The binder covers a patch on a fungal protein of the endoribonuclease L-PSP family, made of a helical stretch and neighbouring loops. The helix offers acidic side chains followed by hydrophobic ones, one loop is charged, and another extends the nonpolar surface.

Target sequence: MPSFKSIVPPGPSEEWSIAYHYAQAIDLGNGFVKISGQGGWDEKGEIASDPQKEVELTIKNVDDVFKAAGLRGWEDVYYVRSYHLDIDATLPFVGEALKKRIPGHRPGCTATGVTRLALPTMKLEIEVDAKKHTE

The starting design is an antibody Fv: VH: QVQLVQSGAEVKKPGASVKVSCKAFGYTFTYHRIHWVRQAPGQGLEWVGWISPYKGYTNYAQKFQGRVTMTRDTSISTAYMELSRLRSDDTAVYYCARYQLYGAYWDIWGQGTMVTVSS VL: DIQMTQSPSSVSASVGDRVTIACRASESVGNVLNWYQQRPGKAPQLLIYAANKLQSGVPSRFSGSGSGTDFTLTINSLQPEDFATYYCQQGYGKPYTFGGGTKLEIK

Backbone model:
Amino acid sequence: MPSFKSIVPPGPSEEWSIAYHYAQAIDLGNGFVKISGQGGWDEKGEIASDPQKEVELTIKNVDDVFKAAGLRGWEDVYYVRSYHLDIDATLPFVGEALKKRIPGHRPGCTATGVTRLALPTMKLEIEVDAKKHTE
Amino acid sequence: QVQLVQSGAEVKKPGASVKVSCKAFGYTFTYHRIHWVRQAPGQGLEWVGWISPYKGYTNYAQKFQGRVTMTRDTSISTAYMELSRLRSDDTAVYYCARYQLYGAYWDIWGQGTMVTVSS
Amino acid sequence: DIQMTQSPSSVSASVGDRVTIACRASESVGNVLNWYQQRPGKAPQLLIYAANKLQSGVPSRFSGSGSGTDFTLTINSLQPEDFATYYCQQGYGKPYTFGGGTKLEIK
């Protein structure tokens, strides 16, 4: 029997999951959850033009996938990968957002500059690895 | 053949409404947003809004908010744009266009529907 | 709104000429800048996306350049079928806006 469970919550990312054949998260069936990269899109799928707002929406969109995956929140994240069109413009906002969300927890982290993200107006994408709380 | 085929020309009086259709052929209708763009005679192009056929989500340019309604019928692969309380300056050719998300461009356009608003 | 300014508004040119059309955005649009060709009585057709990428089936005599606020469409060795109106369009932020157009006429 397959141990993977695909998670596709409602919203604009649902239509992308269907159209481009991928899940928003994969539950591995052993307590680990891999969350596909999230961007700073609003409820209509439009990317915020302000870099700080884009970061905050990215964090919120990851939160929405946590809820659909049965995770408590950012405290369940053990690794964060962030991808930046201009790392100097957005990485500090990512750091501040995570510090607010999980002041007592420091996940592993990789931050990388890239020349392009999947949606042309994206300046930031964040993927996370999480483990469900066992207690 | 990938194409978008629009309904025929319309002549309307000020204050009326018009509903233009856009039927998709040759691709999966629910995988791409449909944008609407208009062009007044002798003028440039103006974005009206988009509809996502998958769940019917819409986004309208502020200029048209409250006067435009975009809908779709996925069983016949058709998008619709309805513009109400028509004015003479709504006279234009109205185009539907298929949106490519990963490129943010319109790759396939309908042939256009002339809407003439005159008293 | 992001205003797109095209220049010139019209150009007279001969077959074989090199033509350059400019497009300026009122604020940065990154590389999310597209070029469309519109023949009389026809719908627009995509030529260039992402500032400099040629759409499939578009002849290589068309090229695009620029980023941020300043963009250029170049047609090398003009052909009879190239006499049309050209529009730039930003896909960066709504409302998505177009330049005023450049009409290319045969001399």

Every structure and outcome described here is computed, and none has been measured. Binder residues carry HC or LC for the heavy or light chain, and residues without a prefix are the target's. Numbering is sequential along each chain.

At the start, HC Arg33, Ser52, Tyr54 and Lys55 engage the target's acidic pair, Glu14 and Glu15. Both chains reach Glu46, while CDR-H3 lies against Trp16, Tyr20 and the loop from Arg116 to Pro120.

## Mutant 1: HC Y102L

HC Y102L is predicted to be helpful and replaces the starting design as the incumbent. In CDR-H3, leucine keeps the tyrosine's packing against Tyr20 and Ala118 and its backbone hydrogen bond to Arg116, giving up Leu119. A smaller hydrophobic side chain seems sufficient, though the contacts do not explain why it does better.

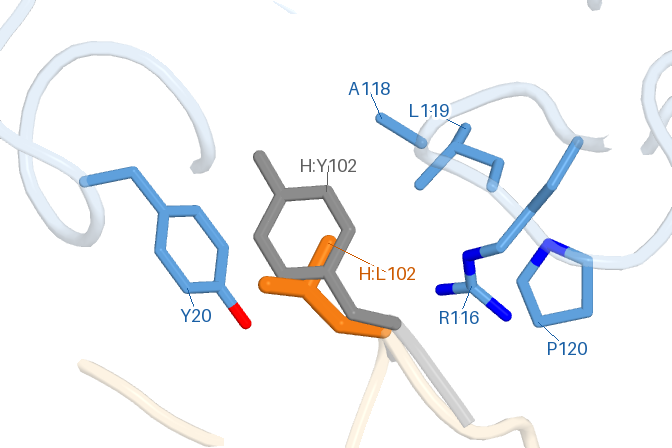
HC Y102L, with the old side chain gray, the new one orange, and target Tyr20, Arg116, Ala118, Leu119 and Pro120 blue. Only one of the repeated predictions is pictured each time, with dashes for its possible hydrogen bonds; the text goes by what most predictions agree on, which may be fewer bonds.

## Mutant 2: HC G103Y + LC Y96I

HC G103Y + LC Y96I scores above the incumbent, and both edits are carried forward. HC Tyr103 only grazes Pro120, as the glycine did. In CDR-L3, LC Ile96 drops the tyrosine's hydrogen bond to Glu46, while LC Lys94 gains a salt bridge to that glutamate. HC Leu101 loses contact with Tyr20. The new charge pair may contribute, but neither edit can be credited alone.

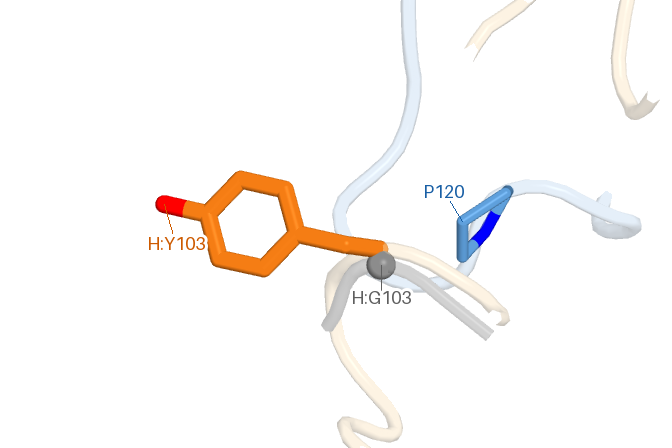
HC G103Y beside target Pro120.

## Mutant 3: HC R33K + LC Y92R

With HC R33K + LC Y92R, predicted affinity is lower, and the incumbent stays. HC Arg33 in CDR-H1 makes a salt bridge to Glu15 and a hydrogen bond to the Lys44 backbone; lysine hardly reaches either. LC Arg92 rests on Thr121, replacing the tyrosine's Ser49 packing and Lys123 hydrogen bond. Charge alone may not substitute for arginine's branched group of hydrogen-bond donors, although either edit could cause the drop.

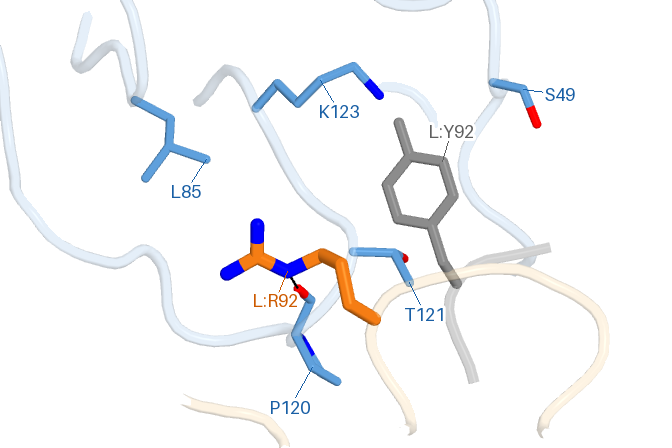
LC Y92R with target Ser49, Leu85, Pro120, Thr121 and Lys123.

## Mutant 4: HC R33Y + HC A104F

HC R33Y + HC A104F is predicted to be very harmful and is dropped. The binder cannot be placed reliably, so there are no new contacts to interpret. Tyrosine cannot reproduce the arginine's salt bridge to Glu15, and phenylalanine adds bulk where alanine meets Pro120. Either could matter.

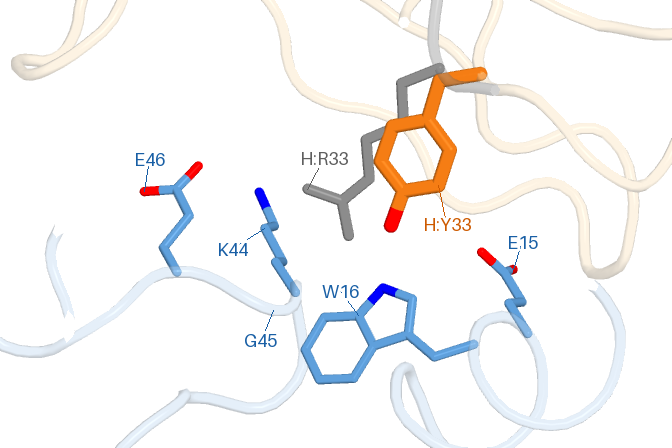
HC R33Y with target Glu15, Trp16, Lys44, Gly45 and Glu46.

## Mutant 5: HC Y54Q

HC Y54Q scores below the incumbent and is not kept. This CDR-H2 tyrosine lies across Glu14, Glu15 and Ile18 and hydrogen-bonds to Glu14. Glutamine retains only the Ile18 contact, and a new salt bridge from LC Lys94 to Asp42 does not compensate. A broad ring probably covers the helix better than a flexible amide.

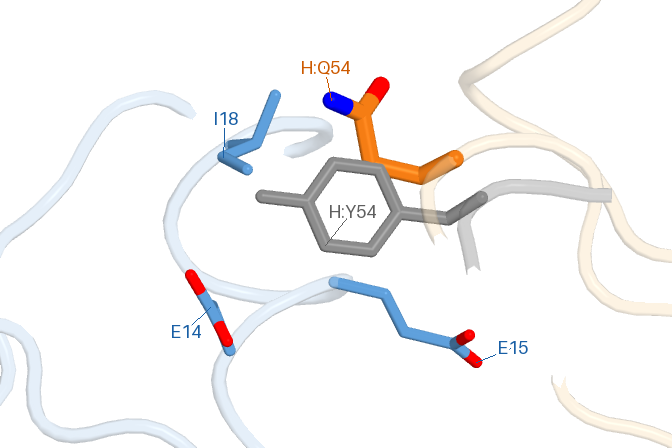
HC Y54Q against target Glu14, Glu15 and Ile18.

## Mutant 6: HC L101S + HC A104S

For HC L101S + HC A104S, predicted affinity is far lower, and no dependable bound structure emerges. In the incumbent, which stands, HC Leu101 sits against Trp16 and Leu119, and HC Ala104 against Pro120. Small polar serines presumably suit this greasy surface poorly, though their separate effects are unknown.

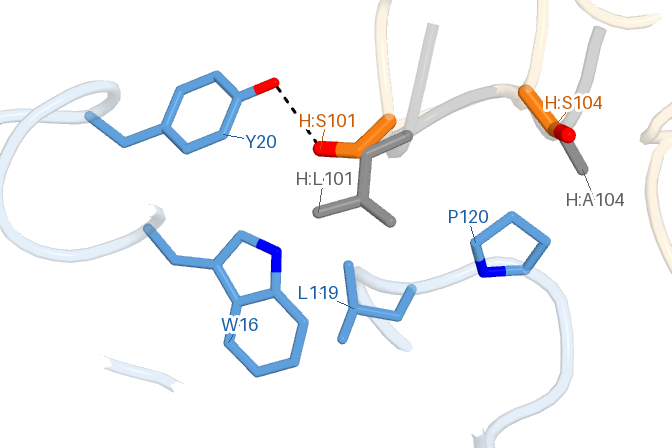
HC L101S + HC A104S with target Trp16, Tyr20, Leu119 and Pro120.

## Mutant 7: HC W50H + HC Y54R

The CDR-H2 pair HC W50H + HC Y54R is predicted to be harmful and is set aside. Histidine keeps a hydrogen bond to Glu46 but loses the tryptophan's packing against Lys44 and Glu46. HC Arg54 forms a salt bridge with Glu14 and still touches Glu15 and Ile18. Nearby, HC Arg33 trades its bonds to Glu15 and Lys44 for one to the Gly45 backbone, and HC Ser52 loses its bond to Glu15. Disturbing this network may outweigh the added salt bridge.

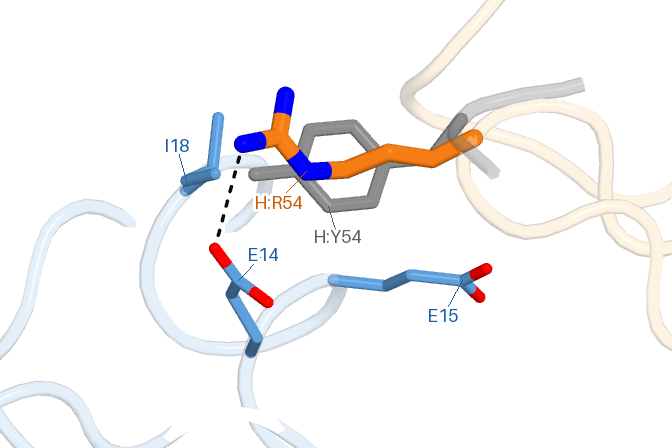
HC Y54R beside target Glu14, Glu15 and Ile18.

## Mutant 8: HC K55S + LC G30Y

HC K55S + LC G30Y scores about level with the incumbent, which remains. Serine gives up the lysine's salt bridge to Glu14, while LC Tyr30 in CDR-L1 makes new contact with Leu85 and Lys123. The salt bridge from HC Arg33 to Glu15 also disappears, as does the packing of HC Asn59 on Lys44 and HC Leu102 on Ala118. Gains and losses may cancel.

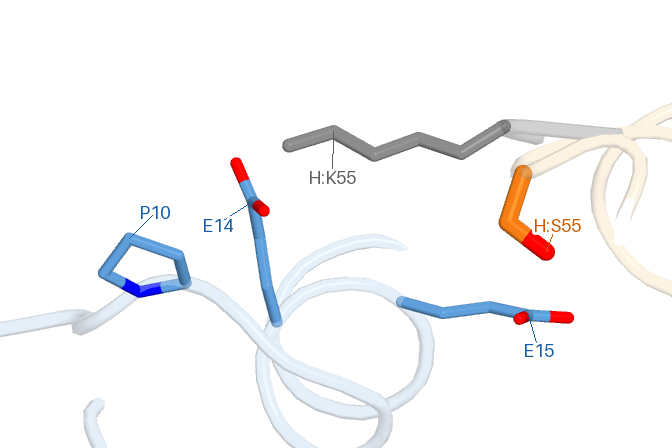
HC K55S with target Pro10, Glu14 and Glu15.

## Mutant 9: LC G91A + LC K94S

LC G91A + LC K94S is predicted to be harmless, but brings no gain and is not adopted. Alanine, like glycine, just brushes Thr121. Serine loses the lysine's packing and salt bridge with Glu46, suggesting that this bridge is dispensable and weakening it as an explanation for mutant 2.

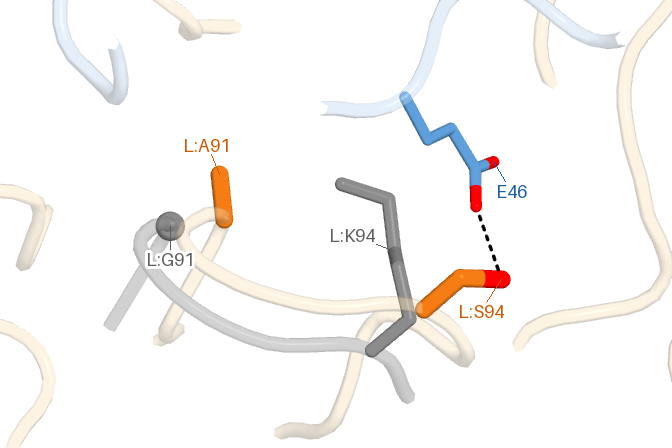
LC G91A + LC K94S near target Glu46.

## Mutant 10: HC Y54F

HC Y54F leaves predicted affinity about unchanged, and the tyrosine stays. Phenylalanine loses the hydrogen bond to Glu14 but still covers Glu14, Glu15 and Ile18. Read alongside the glutamine result, this suggests that the ring matters more than its hydroxyl.

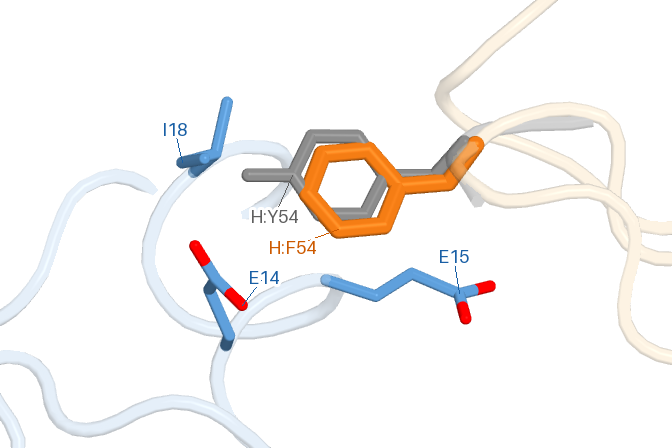
HC Y54F against target Glu14, Glu15 and Ile18.

## Mutant 11: HC T30I + HC A104M

With HC T30I + HC A104M, predicted affinity is higher, and this mutant becomes the incumbent. Methionine reaches Thr121 as well as Pro120, while HC Ile30 skims Ile18 where threonine had no stable contact. HC Leu101 regains Tyr20 and HC Tyr103 settles against Arg116. Meanwhile, HC Trp50 and HC Asn59 stop packing against Lys44, and the tryptophan loses its hydrogen bond to Glu46. Fuller CDR-H3 packing is a plausible cause, but neither edit is tested alone.

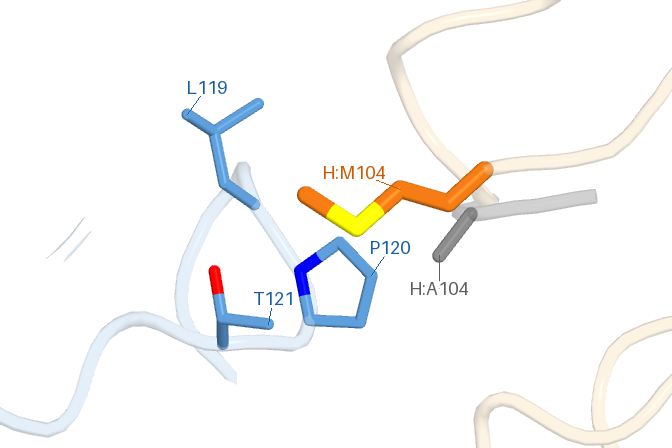
HC A104M with target Leu119, Pro120 and Thr121.

## Mutant 12: HC R33W + HC S52P

HC R33W + HC S52P scores far below the incumbent and is discarded. Tryptophan leans on Trp16 in place of the arginine's bonds to Glu15 and Lys44. Proline touches Glu15 but cannot donate the serine's hydrogen bond. The neighbours shift too: HC Tyr54 and HC Lys55 gain backbone hydrogen bonds to Glu15, but the former loses its bond to Glu14, and HC Tyr31 leaves Ala19. Removing two polar side-chain partners of Glu15 together is probably costly.

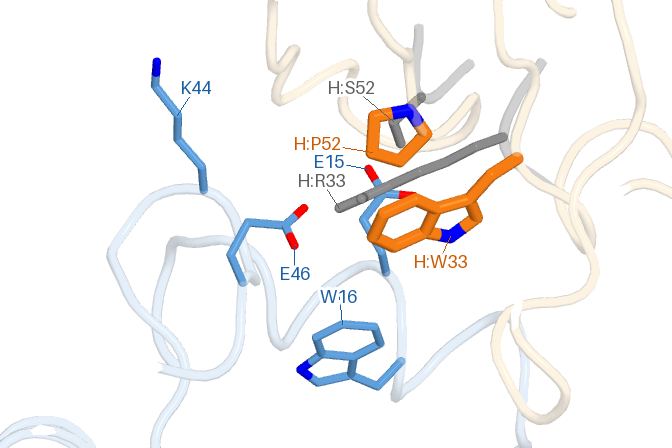
HC R33W + HC S52P with target Glu15, Trp16, Lys44 and Glu46.

## Mutant 13: HC Y99L + LC P95T

HC Y99L + LC P95T is predicted to be strongly harmful, so neither edit is kept. Neither position holds a lasting target contact before or after, yet HC Thr58 loses its backbone hydrogen bond to Lys44 and HC Met104 leaves Thr121. These small changes hardly explain so large a drop. The original residues may support the shapes of CDR-H3 and CDR-L3.

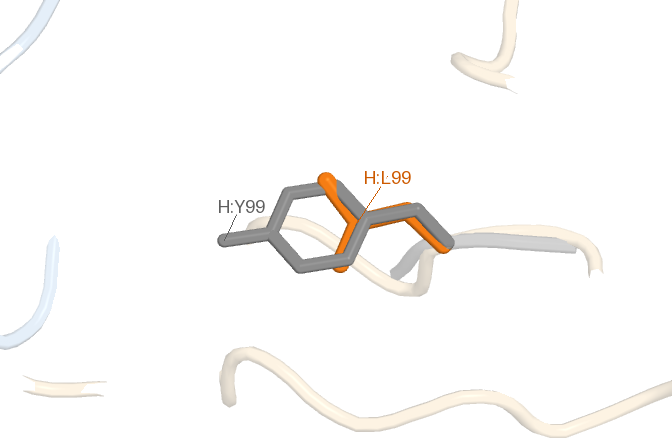
HC Y99L, with no target residue near enough to draw.

## Mutant 14: HC I30P + HC L101K

For HC I30P + HC L101K, predicted affinity is much lower, and the incumbent holds. Proline loses the isoleucine's faint touch on Ile18. Lysine meets the same Trp16, Tyr20 and Leu119 as leucine, but placing a charge among them probably carries a desolvation cost. Proline may also distort CDR-H1.

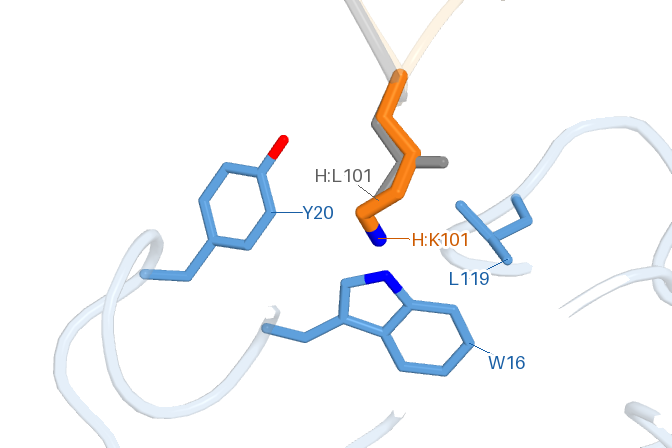
HC L101K among target Trp16, Tyr20 and Leu119.

## The final design and what the target favors

The best design is mutant 11, which carries HC T30I + HC Y102L + HC G103Y + HC A104M + LC Y96I. It scores far above the start, and its interface is predicted with confidence.

Final sequences: VH: QVQLVQSGAEVKKPGASVKVSCKAFGYTFIYHRIHWVRQAPGQGLEWVGWISPYKGYTNYAQKFQGRVTMTRDTSISTAYMELSRLRSDDTAVYYCARYQLLYMYWDIWGQGTMVTVSS VL: DIQMTQSPSSVSASVGDRVTIACRASESVGNVLNWYQQRPGKAPQLLIYAANKLQSGVPSRFSGSGSGTDFTLTINSLQPEDFATYYCQQGYGKPITFGGGTKLEIK

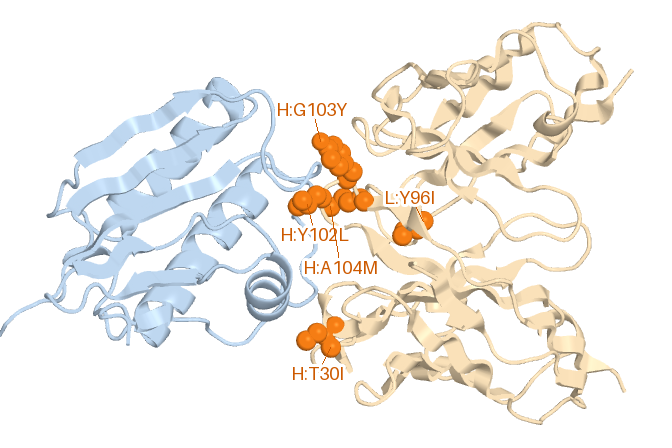
The final complex, with the target pale blue, the binder pale orange and side chains that differ from the start as orange spheres.

The predictions favor a hydrophobic CDR-H3: HC Leu101 against Trp16, Tyr20 and Leu119, HC Leu102 on Tyr20, HC Tyr103 along Arg116, and HC Met104 over Pro120 and Thr121. Of these, only HC Leu102 is supported by a single edit. At the acidic end of the helix, they favor HC Arg33 and HC Ser52 as polar partners for Glu15, with an aromatic ring, tyrosine or phenylalanine, at HC position 54. The salt bridges from HC Lys55 and LC Lys94 look more negotiable.

They disfavor glutamine at HC position 54. On the less certain evidence of paired edits, they also argue against replacing HC Arg33, putting a polar or charged side chain at HC position 101, or changing HC Tyr99 and LC Pro95 together, even though neither of those two makes steady contact with the target.